The target is a cupin type-2 domain-containing protein from Actinomycetota, and the sequence used here may represent just one domain of it. The site of interest combines a face of β-strands with neighboring loops and both ends of the chain, offering a mix of hydrophobic, polar and charged side chains.

Target sequence: MLNHALVSTQWHDTDAVSVWWGRFDDGGASDLHRHAGATQVYVVLDGEFVVDDGETELRLGPRDTAIIGPGEPHRIRAVGNSEVMVITTPGLR

The binder is a 116-residue nanobody (VHH), which starts without a reliably modelled position on the target.

Starting sequence: QVQLVESGGGLVQPRGSLRLSCAASGFVRDIASISWYRQAPGKEREMVSTIRFLTGKINYSDSVKGRFTISRDNAKNTVYLHMNSLKPEDTAVYYCNAQSPFSNPWGQGTQVTVSS

Folding the sequences together gives this model.
């Protein structure tokens, strides 16, 4: 069963930056998606995530980060119960 | 996942009014903002209005400011676009779009036609 997040909260919402926190069950995943005008940074807080662009995968553990540039397709998937912070610049709107 | 469904489009006379609805379902807690866009035949899709969920900040394009109002009903997970003083140049397919850190879905659109 795939869900985005069990719990998600927007910590900050400014024109310059948006900051989110999310908790996922094992196998929970985002859609494959892109943000045309924004850079997105994933910071793993607990557990593990796999970030993929439909062709290659990158596995992230606690304190690992990934940067996704504007327009780059990507999705994340939790391995085990996991938590992530997502920073987007400029802010999501 | 978040899904969006627009409704409320139709044919209206100039200076008339219409209310569009954008109903959200699924992981609605992931939504950071909902925006209305419109696309007239042969033109690029353009932003009409945006509402940010955390702060409540609202933006309008210059072409609709003073005539259109965006509002939100949290109990129904629905965002409205109240369109007043409609002009033939407002004729377009109106789309809603949601932004979240995990997806950015679009609705299918609803046609608004302002006849002269």

Residues are numbered sequentially along each chain, not by an antibody scheme. All structures and binding effects described here are computed, not measured. Each mutant is built on and compared with the parent, meaning the best design so far. Substitutions always refer to the binder.

When you put I31L+R52G+L54F+S103D into the binder, predicted affinity for the target falls. These substitutions span all three CDRs, removing a positive charge from CDR2 and adding a negative one to CDR3. Neither parent nor mutant docks convincingly, so contacts cannot explain the decline.

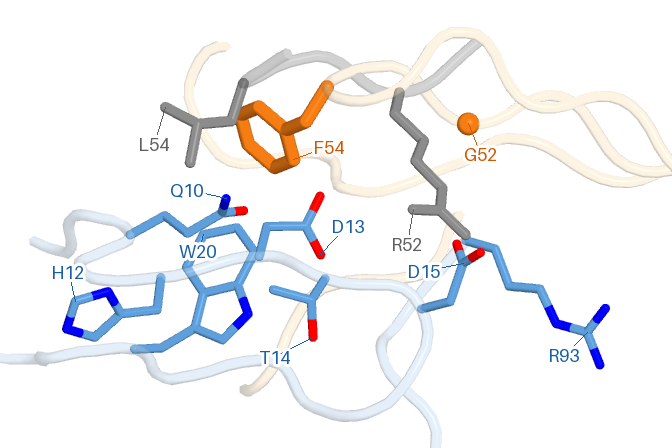
L54F and R52G near target Q10, D13, D15 and W20, with old side chains in gray, new ones in orange and target residues in blue. In every panel, a dashed line is a polar contact in that particular model; the discussion ignores those that don't recur across predictions.

With T55V, binding is expected to stay level with the parent. Valine resembles threonine in shape but has a methyl in place of the hydroxyl. The new CDR2 side chain rests against target D13, where the parent has no dependable contacts to compare. That brings no clear advantage, and T55 stays.

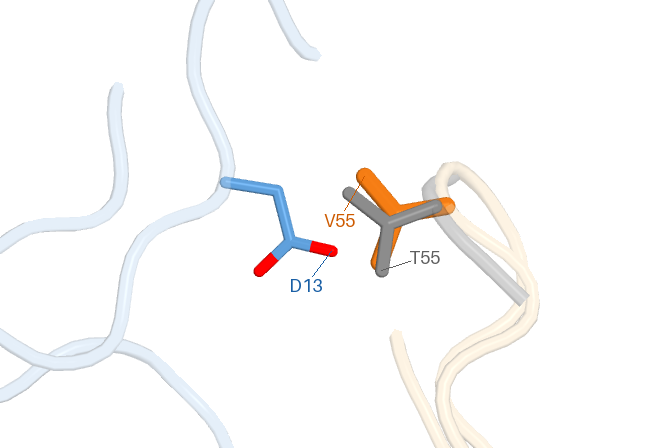
T55V beside target D13.

Our calculations indicate that R29S+D30S+A32Y+R52H disfavors complex formation. CDR1 loses two charges and gains an aromatic ring, while CDR2 trades arginine for a shorter, mostly neutral histidine. The binding geometry remains uncertain, and no single substitution can be blamed.

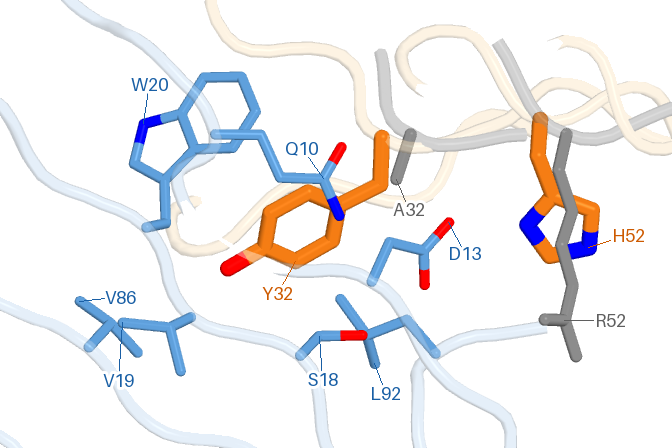
A32Y and R52H with target Q10, D13, W20 and L92.

Against the parent, A32T is predicted to make a poorer binder. Threonine adds a branch and a hydroxyl to a small CDR1 side chain. Space may be limited here, though without a settled pose that is only an inference.

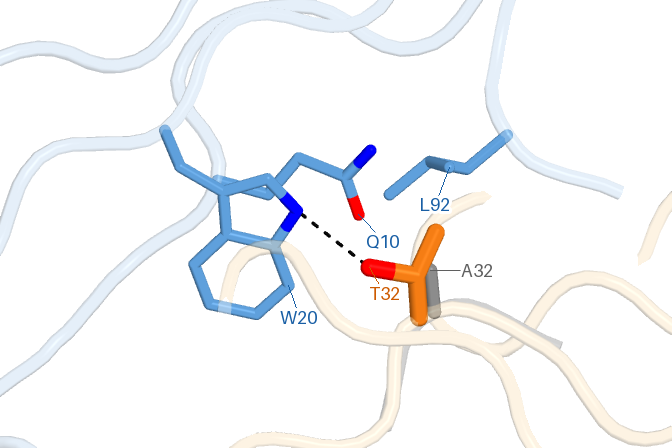
A32T near target Q10, W20 and L92.

Put R52Y into the binder, and modelled affinity drops. This CDR2 substitution replaces a flexible, positively charged side chain with a neutral ring. There are no trustworthy contacts to inspect, but because the change stands alone, it shows that the model prefers arginine to tyrosine here.

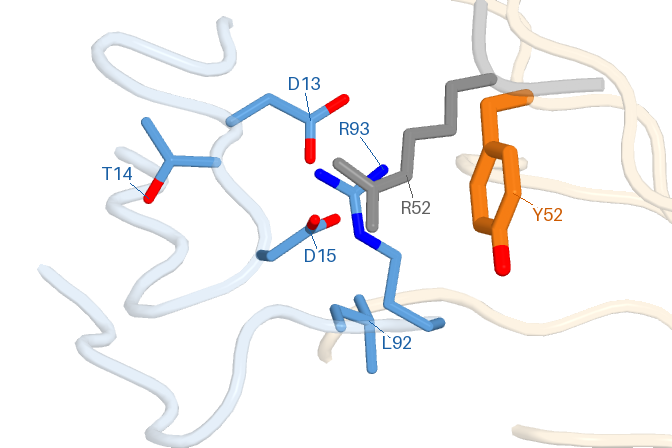
R52Y with target D13, T14, D15 and R93.

For the D30Y+A32W mutant, binding is expected to decrease. Two large aromatics enter CDR1, and the placement on the target is still unresolved. All three mutants that enlarge position 32 have now fared worse, although this pair says little about Y30 by itself.

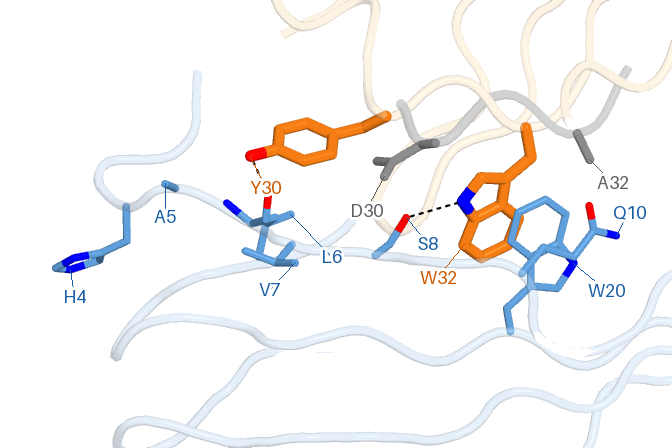
D30Y and A32W near target L6, S8, Q10 and W20.

The calculations indicate that F27S+A32G favors complex formation. Both CDR1 side chains shrink, and the binder now adopts a defined pose, with S27 grazing target L2 and G32 lying lightly against target Q10 and W20. Such faint contacts hardly explain the gain. Less bulk or a more flexible loop may let the rest of the binder settle, but the two effects cannot be separated. This mutant becomes the parent.

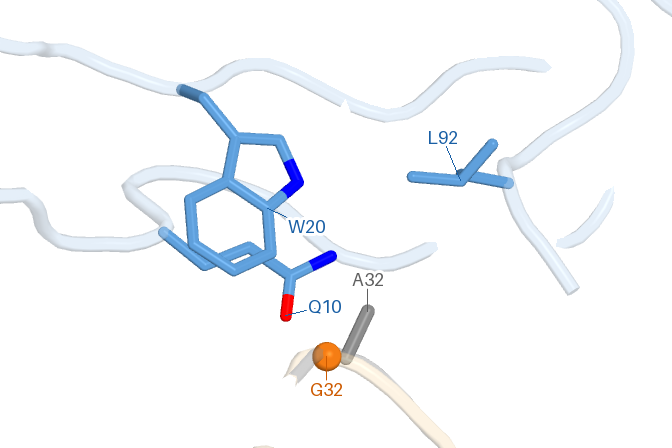
A32G beside target Q10, W20 and L92.

Relative to this new parent, D30T+P101S is predicted to weaken binding. In the parent, binder D30 lies against target L6 and hydrogen-bonds to S8. P101 in CDR3 packs against target W20 and V86, while its backbone hydrogen-bonds to target H33 and Q40. The mutant loses its defined pose. Serine lacks proline's rigidity and hydrophobic ring, a plausible cause, though D30T may also contribute.

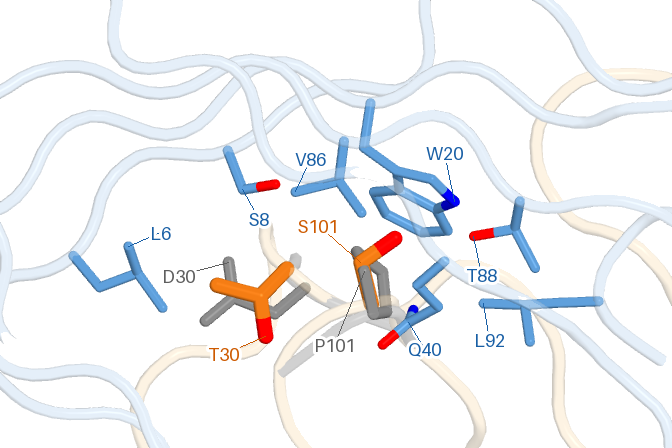
P101S and D30T with target L6, S8, W20, Q40 and V86.

When you introduce R52K+L54Y+K57R+N104Y, predicted affinity falls sharply. The parent's R52 forms salt bridges with target D13 and D15, despite the like charge of target R93 nearby, and binder K57 also pairs with D15. Binder L54 covers target Q10, H12 and D13, and N104 hydrogen-bonds to the backbone of target R34. No reliable pose survives. Both charges are conserved, so charge alone is evidently not enough to preserve this set of contacts.

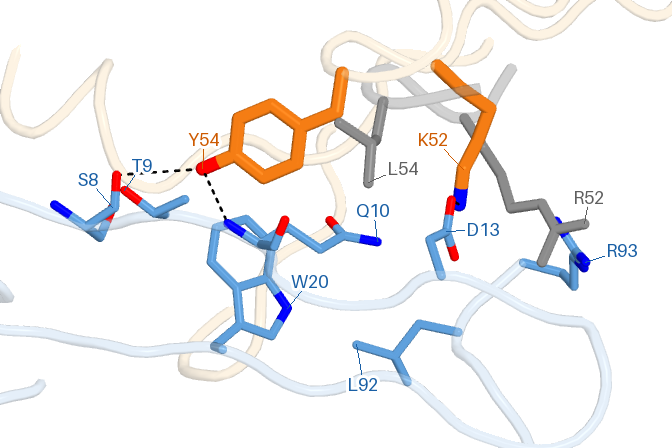
L54Y and R52K near target Q10, D13, W20 and R93.

With F102W, binding is expected to increase. In CDR3, F102 already sits against target F24, S30, V84 and V86, with backbone hydrogen bonds to target D31 and H33. Tryptophan keeps all of these, extends to target L6, S8 and G22, and adds a hydrogen bond to S8. The larger indole probably fills this mostly hydrophobic pocket better, and it offers an NH donor that phenylalanine lacks. Although binder P101 loses its backbone bond to target Q40, W102 is carried forward.

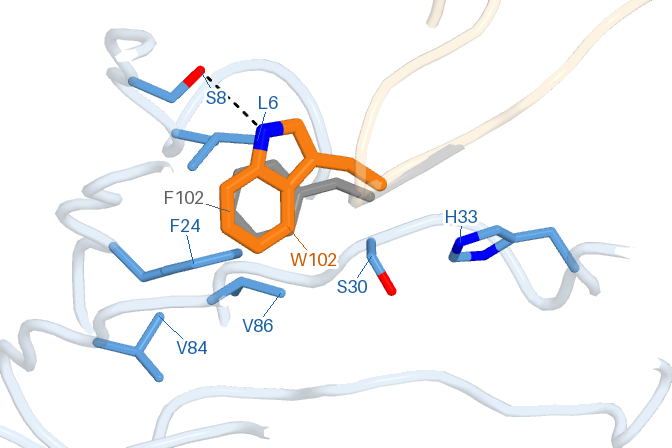
F102W among target L6, S8, F24, V84 and V86.

Our calculations indicate that S27F works against complex formation. Binder S27 has no persistent contact, whereas the restored phenylalanine lies along target M1, N3 and H4. Meanwhile, binder W102 gains target I76 but loses L6. Contact with a possibly mobile chain end may not repay that shift in the pocket, at least in this parent.

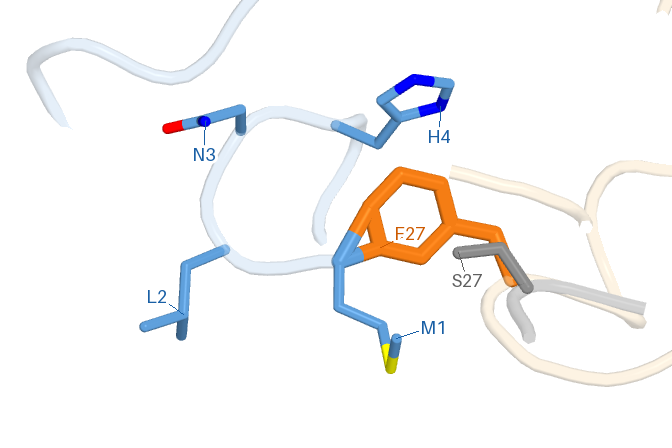
S27F alongside target M1, L2, N3 and H4.

Compared with the parent, R52Y+N104S is predicted to leave a much poorer binder. R52 had supplied salt bridges to target D13 and D15 and a hydrogen bond to the T14 backbone. N104 had rested on target H33 and bonded to the R34 backbone. The mutant no longer docks with any certainty. Tyrosine cannot form salt bridges, which fits its earlier result alone, but the share due to N104S is unknown.

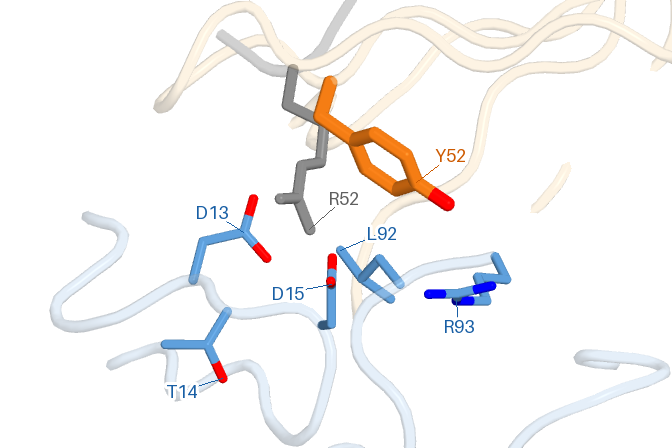
R52Y near target D13, T14, D15, L92 and R93.

Put R29H+D30S+G32L+S33G into CDR1, and computed affinity drops steeply. In the parent, R29 has no lasting contact, D30 hydrogen-bonds to target S8, G32 skims target Q10 and W20, and S33 brushes target R93. The mutant's pose is undefined. Crowding by leucine would match the other results at position 32, though four simultaneous changes leave the cause open.

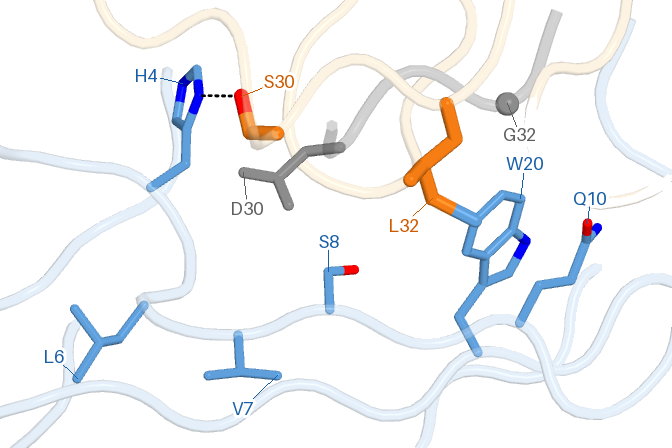
G32L and D30S with target L6, S8, Q10 and W20.

For S33R, binding is expected to decrease. Where serine only brushes target R93, arginine packs against L92 and R93 and hydrogen-bonds to the R93 backbone. Binder D30 and W102 both gain contact with target H4, but W102 again loses L6. That rearrangement, or the positive charge placed beside target R93, may outweigh the additions. More contacts do not necessarily make a better design.

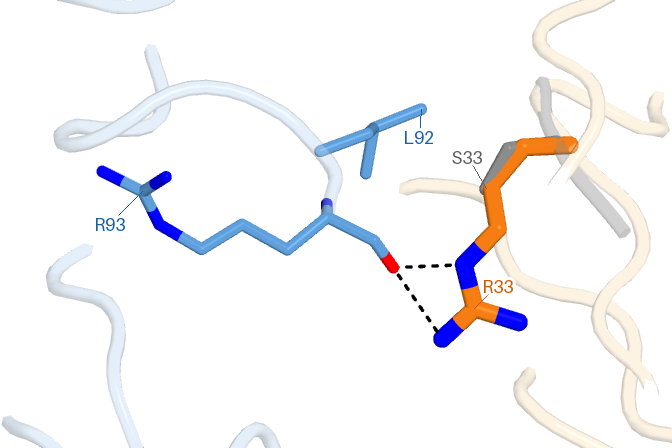
S33R beside target L92 and R93.

The calculations indicate that S103M is neutral toward complex formation. Serine at this CDR3 position sits against target D31, while the longer methionine only glances off D31 and H33. Elsewhere, binder T50 meets target R93 and binder S100 meets target W20. These small changes may cancel out, and the parent is retained.

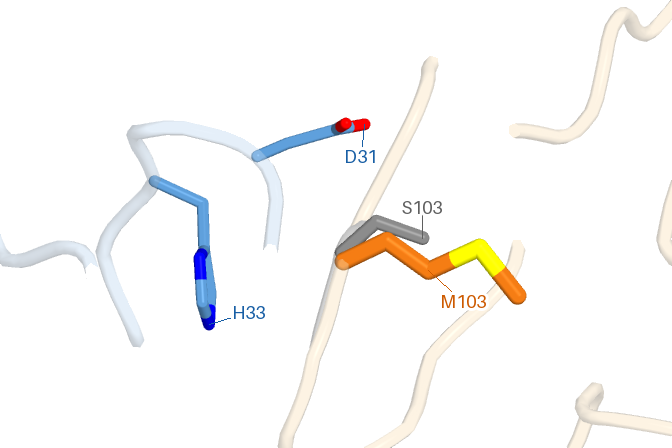
S103M near target D31 and H33.

Against the parent, G32Q+S33Y is predicted to bind far more weakly. Two small CDR1 residues, lightly touching target Q10, W20 and R93, give way to large ones, and the model can no longer place the binder securely. Light contact apparently need not mean there is room to grow.

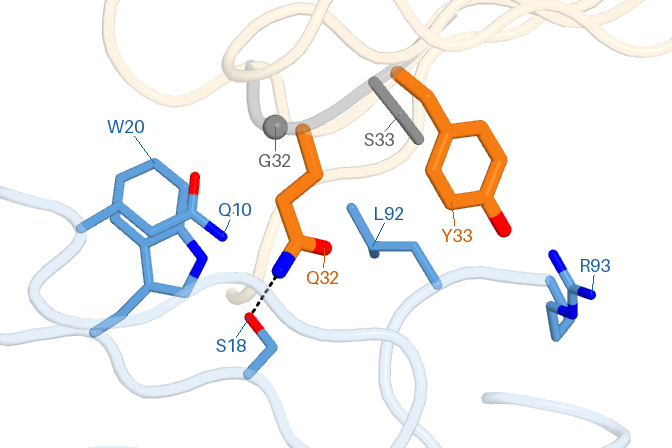
G32Q and S33Y with target Q10, W20, L92 and R93.

When you put L54Y+S100L into the binder, modelled affinity falls a long way. The parent's L54 fits against target Q10, H12 and D13, while S100 in CDR3 sits in loose contact with target W20, H33, H35 and L92. Both replacements are bulkier, and the defined pose disappears. Crowding at either position could be responsible.

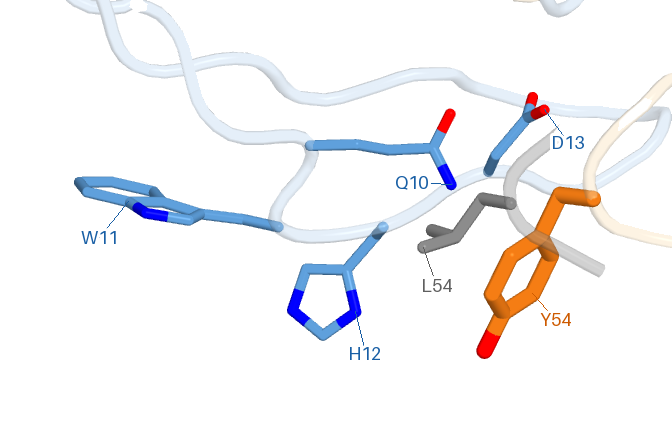
L54Y near target Q10, W11, H12 and D13.

With S27F+D30Y+Q99R+S103T, binding is expected to increase. F27 now lies along target L2, N3 and H4, and Y30 exchanges aspartate's hydrogen bond to target S8 for packing across L6, V7 and S8. In CDR3, Q99 had bonded to target H35 and leaned on R93; R99 instead packs against target L92 and hydrogen-bonds to the backbones of L92 and R93. T103 keeps serine's contact with target D31, adds a hydrogen bond to it and reaches target L2.

Binder S33 and R52 also gain target L92, and T50 gains R93, while L54 loses H12. The binder appears to hold both ends of the target chain more fully, although no one substitution can take the credit. S27F was unfavorable alone, so either its effect depends on its neighbors or the others outweigh it. All four are carried forward.

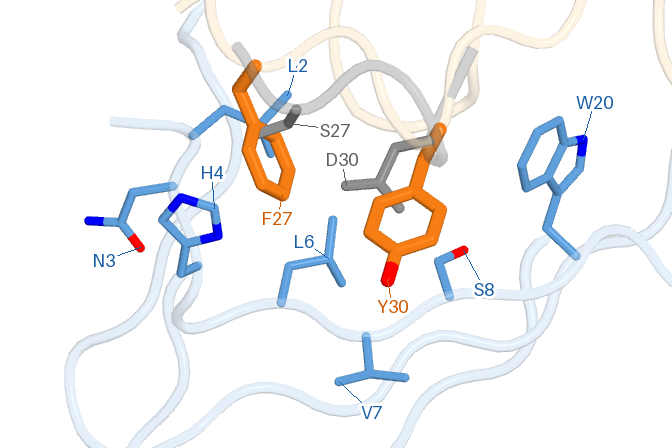
D30Y and S27F along target L2, N3, H4, L6, V7 and S8.

Our calculations indicate that N104S disfavors complex formation. Asparagine packs against target H33 and H35 and hydrogen-bonds to the R34 backbone. Serine, probably too short to do the same, keeps only faint contact with all three. A salt bridge from binder K57 to target D15 and a backbone bond from W102 to target H33 appear, but they do not make up the loss.

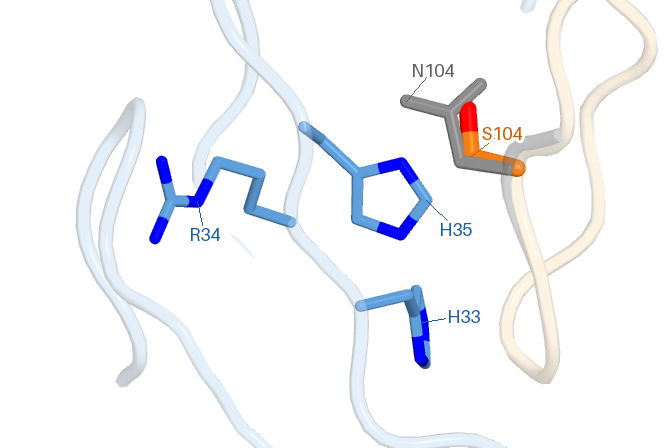
N104S beside target H33, R34 and H35.

The best design overall is the S27F+D30Y+Q99R+S103T mutant. Because position 27 has returned to phenylalanine, it differs from the start by D30Y+A32G+Q99R+F102W+S103T. It is predicted to bind far better than the starting nanobody, with moderate confidence in the modelled interface.

Final sequence: QVQLVESGGGLVQPRGSLRLSCAASGFVRYIGSISWYRQAPGKEREMVSTIRFLTGKINYSDSVKGRFTISRDNAKNTVYLHMNSLKPEDTAVYYCNARSPWTNPWGQGTQVTVSS

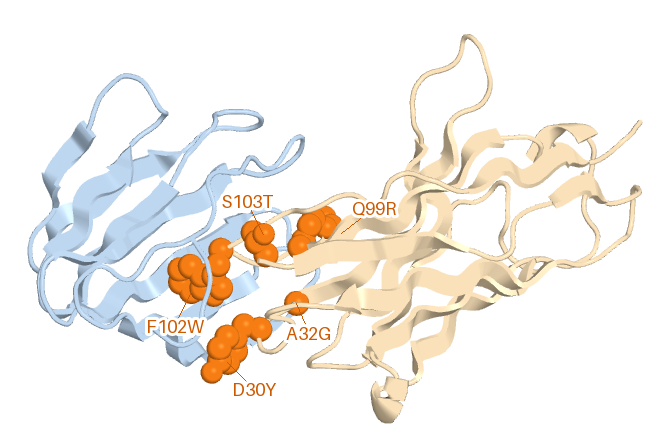
The whole final complex, with the target in pale blue, the binder in pale orange and side chains that differ from the start as orange spheres.

The predictions favor a binder anchored through CDR3. Position 102 does best with tryptophan, a large aromatic that fills the pocket lined by target L6, F24, V84 and V86 and hydrogen-bonds to S8. Beside it, P101 covers target W20 and V86, and N104 provides an amide that reaches the target R34 backbone. In CDR2, the predictions favor arginine at 52, facing target D13 and D15, with L54 and T55 alongside. These preferences are clearest at 52, 102 and 104, where single substitutions test them.

Around that core, the model favors a combination: aromatics at binder positions 27 and 30 along the target's N-terminal stretch, arginine at 99 bonding to the backbone of its C-terminus, and threonine at 103 bonding to target D31. Keep binder positions 32 and 33 small, with glycine and serine the preferred pair. Avoid replacing R52 or shortening N104, treat extra bulk at 54 and 100 with caution, and be wary of new peripheral contacts that draw W102 away from target L6.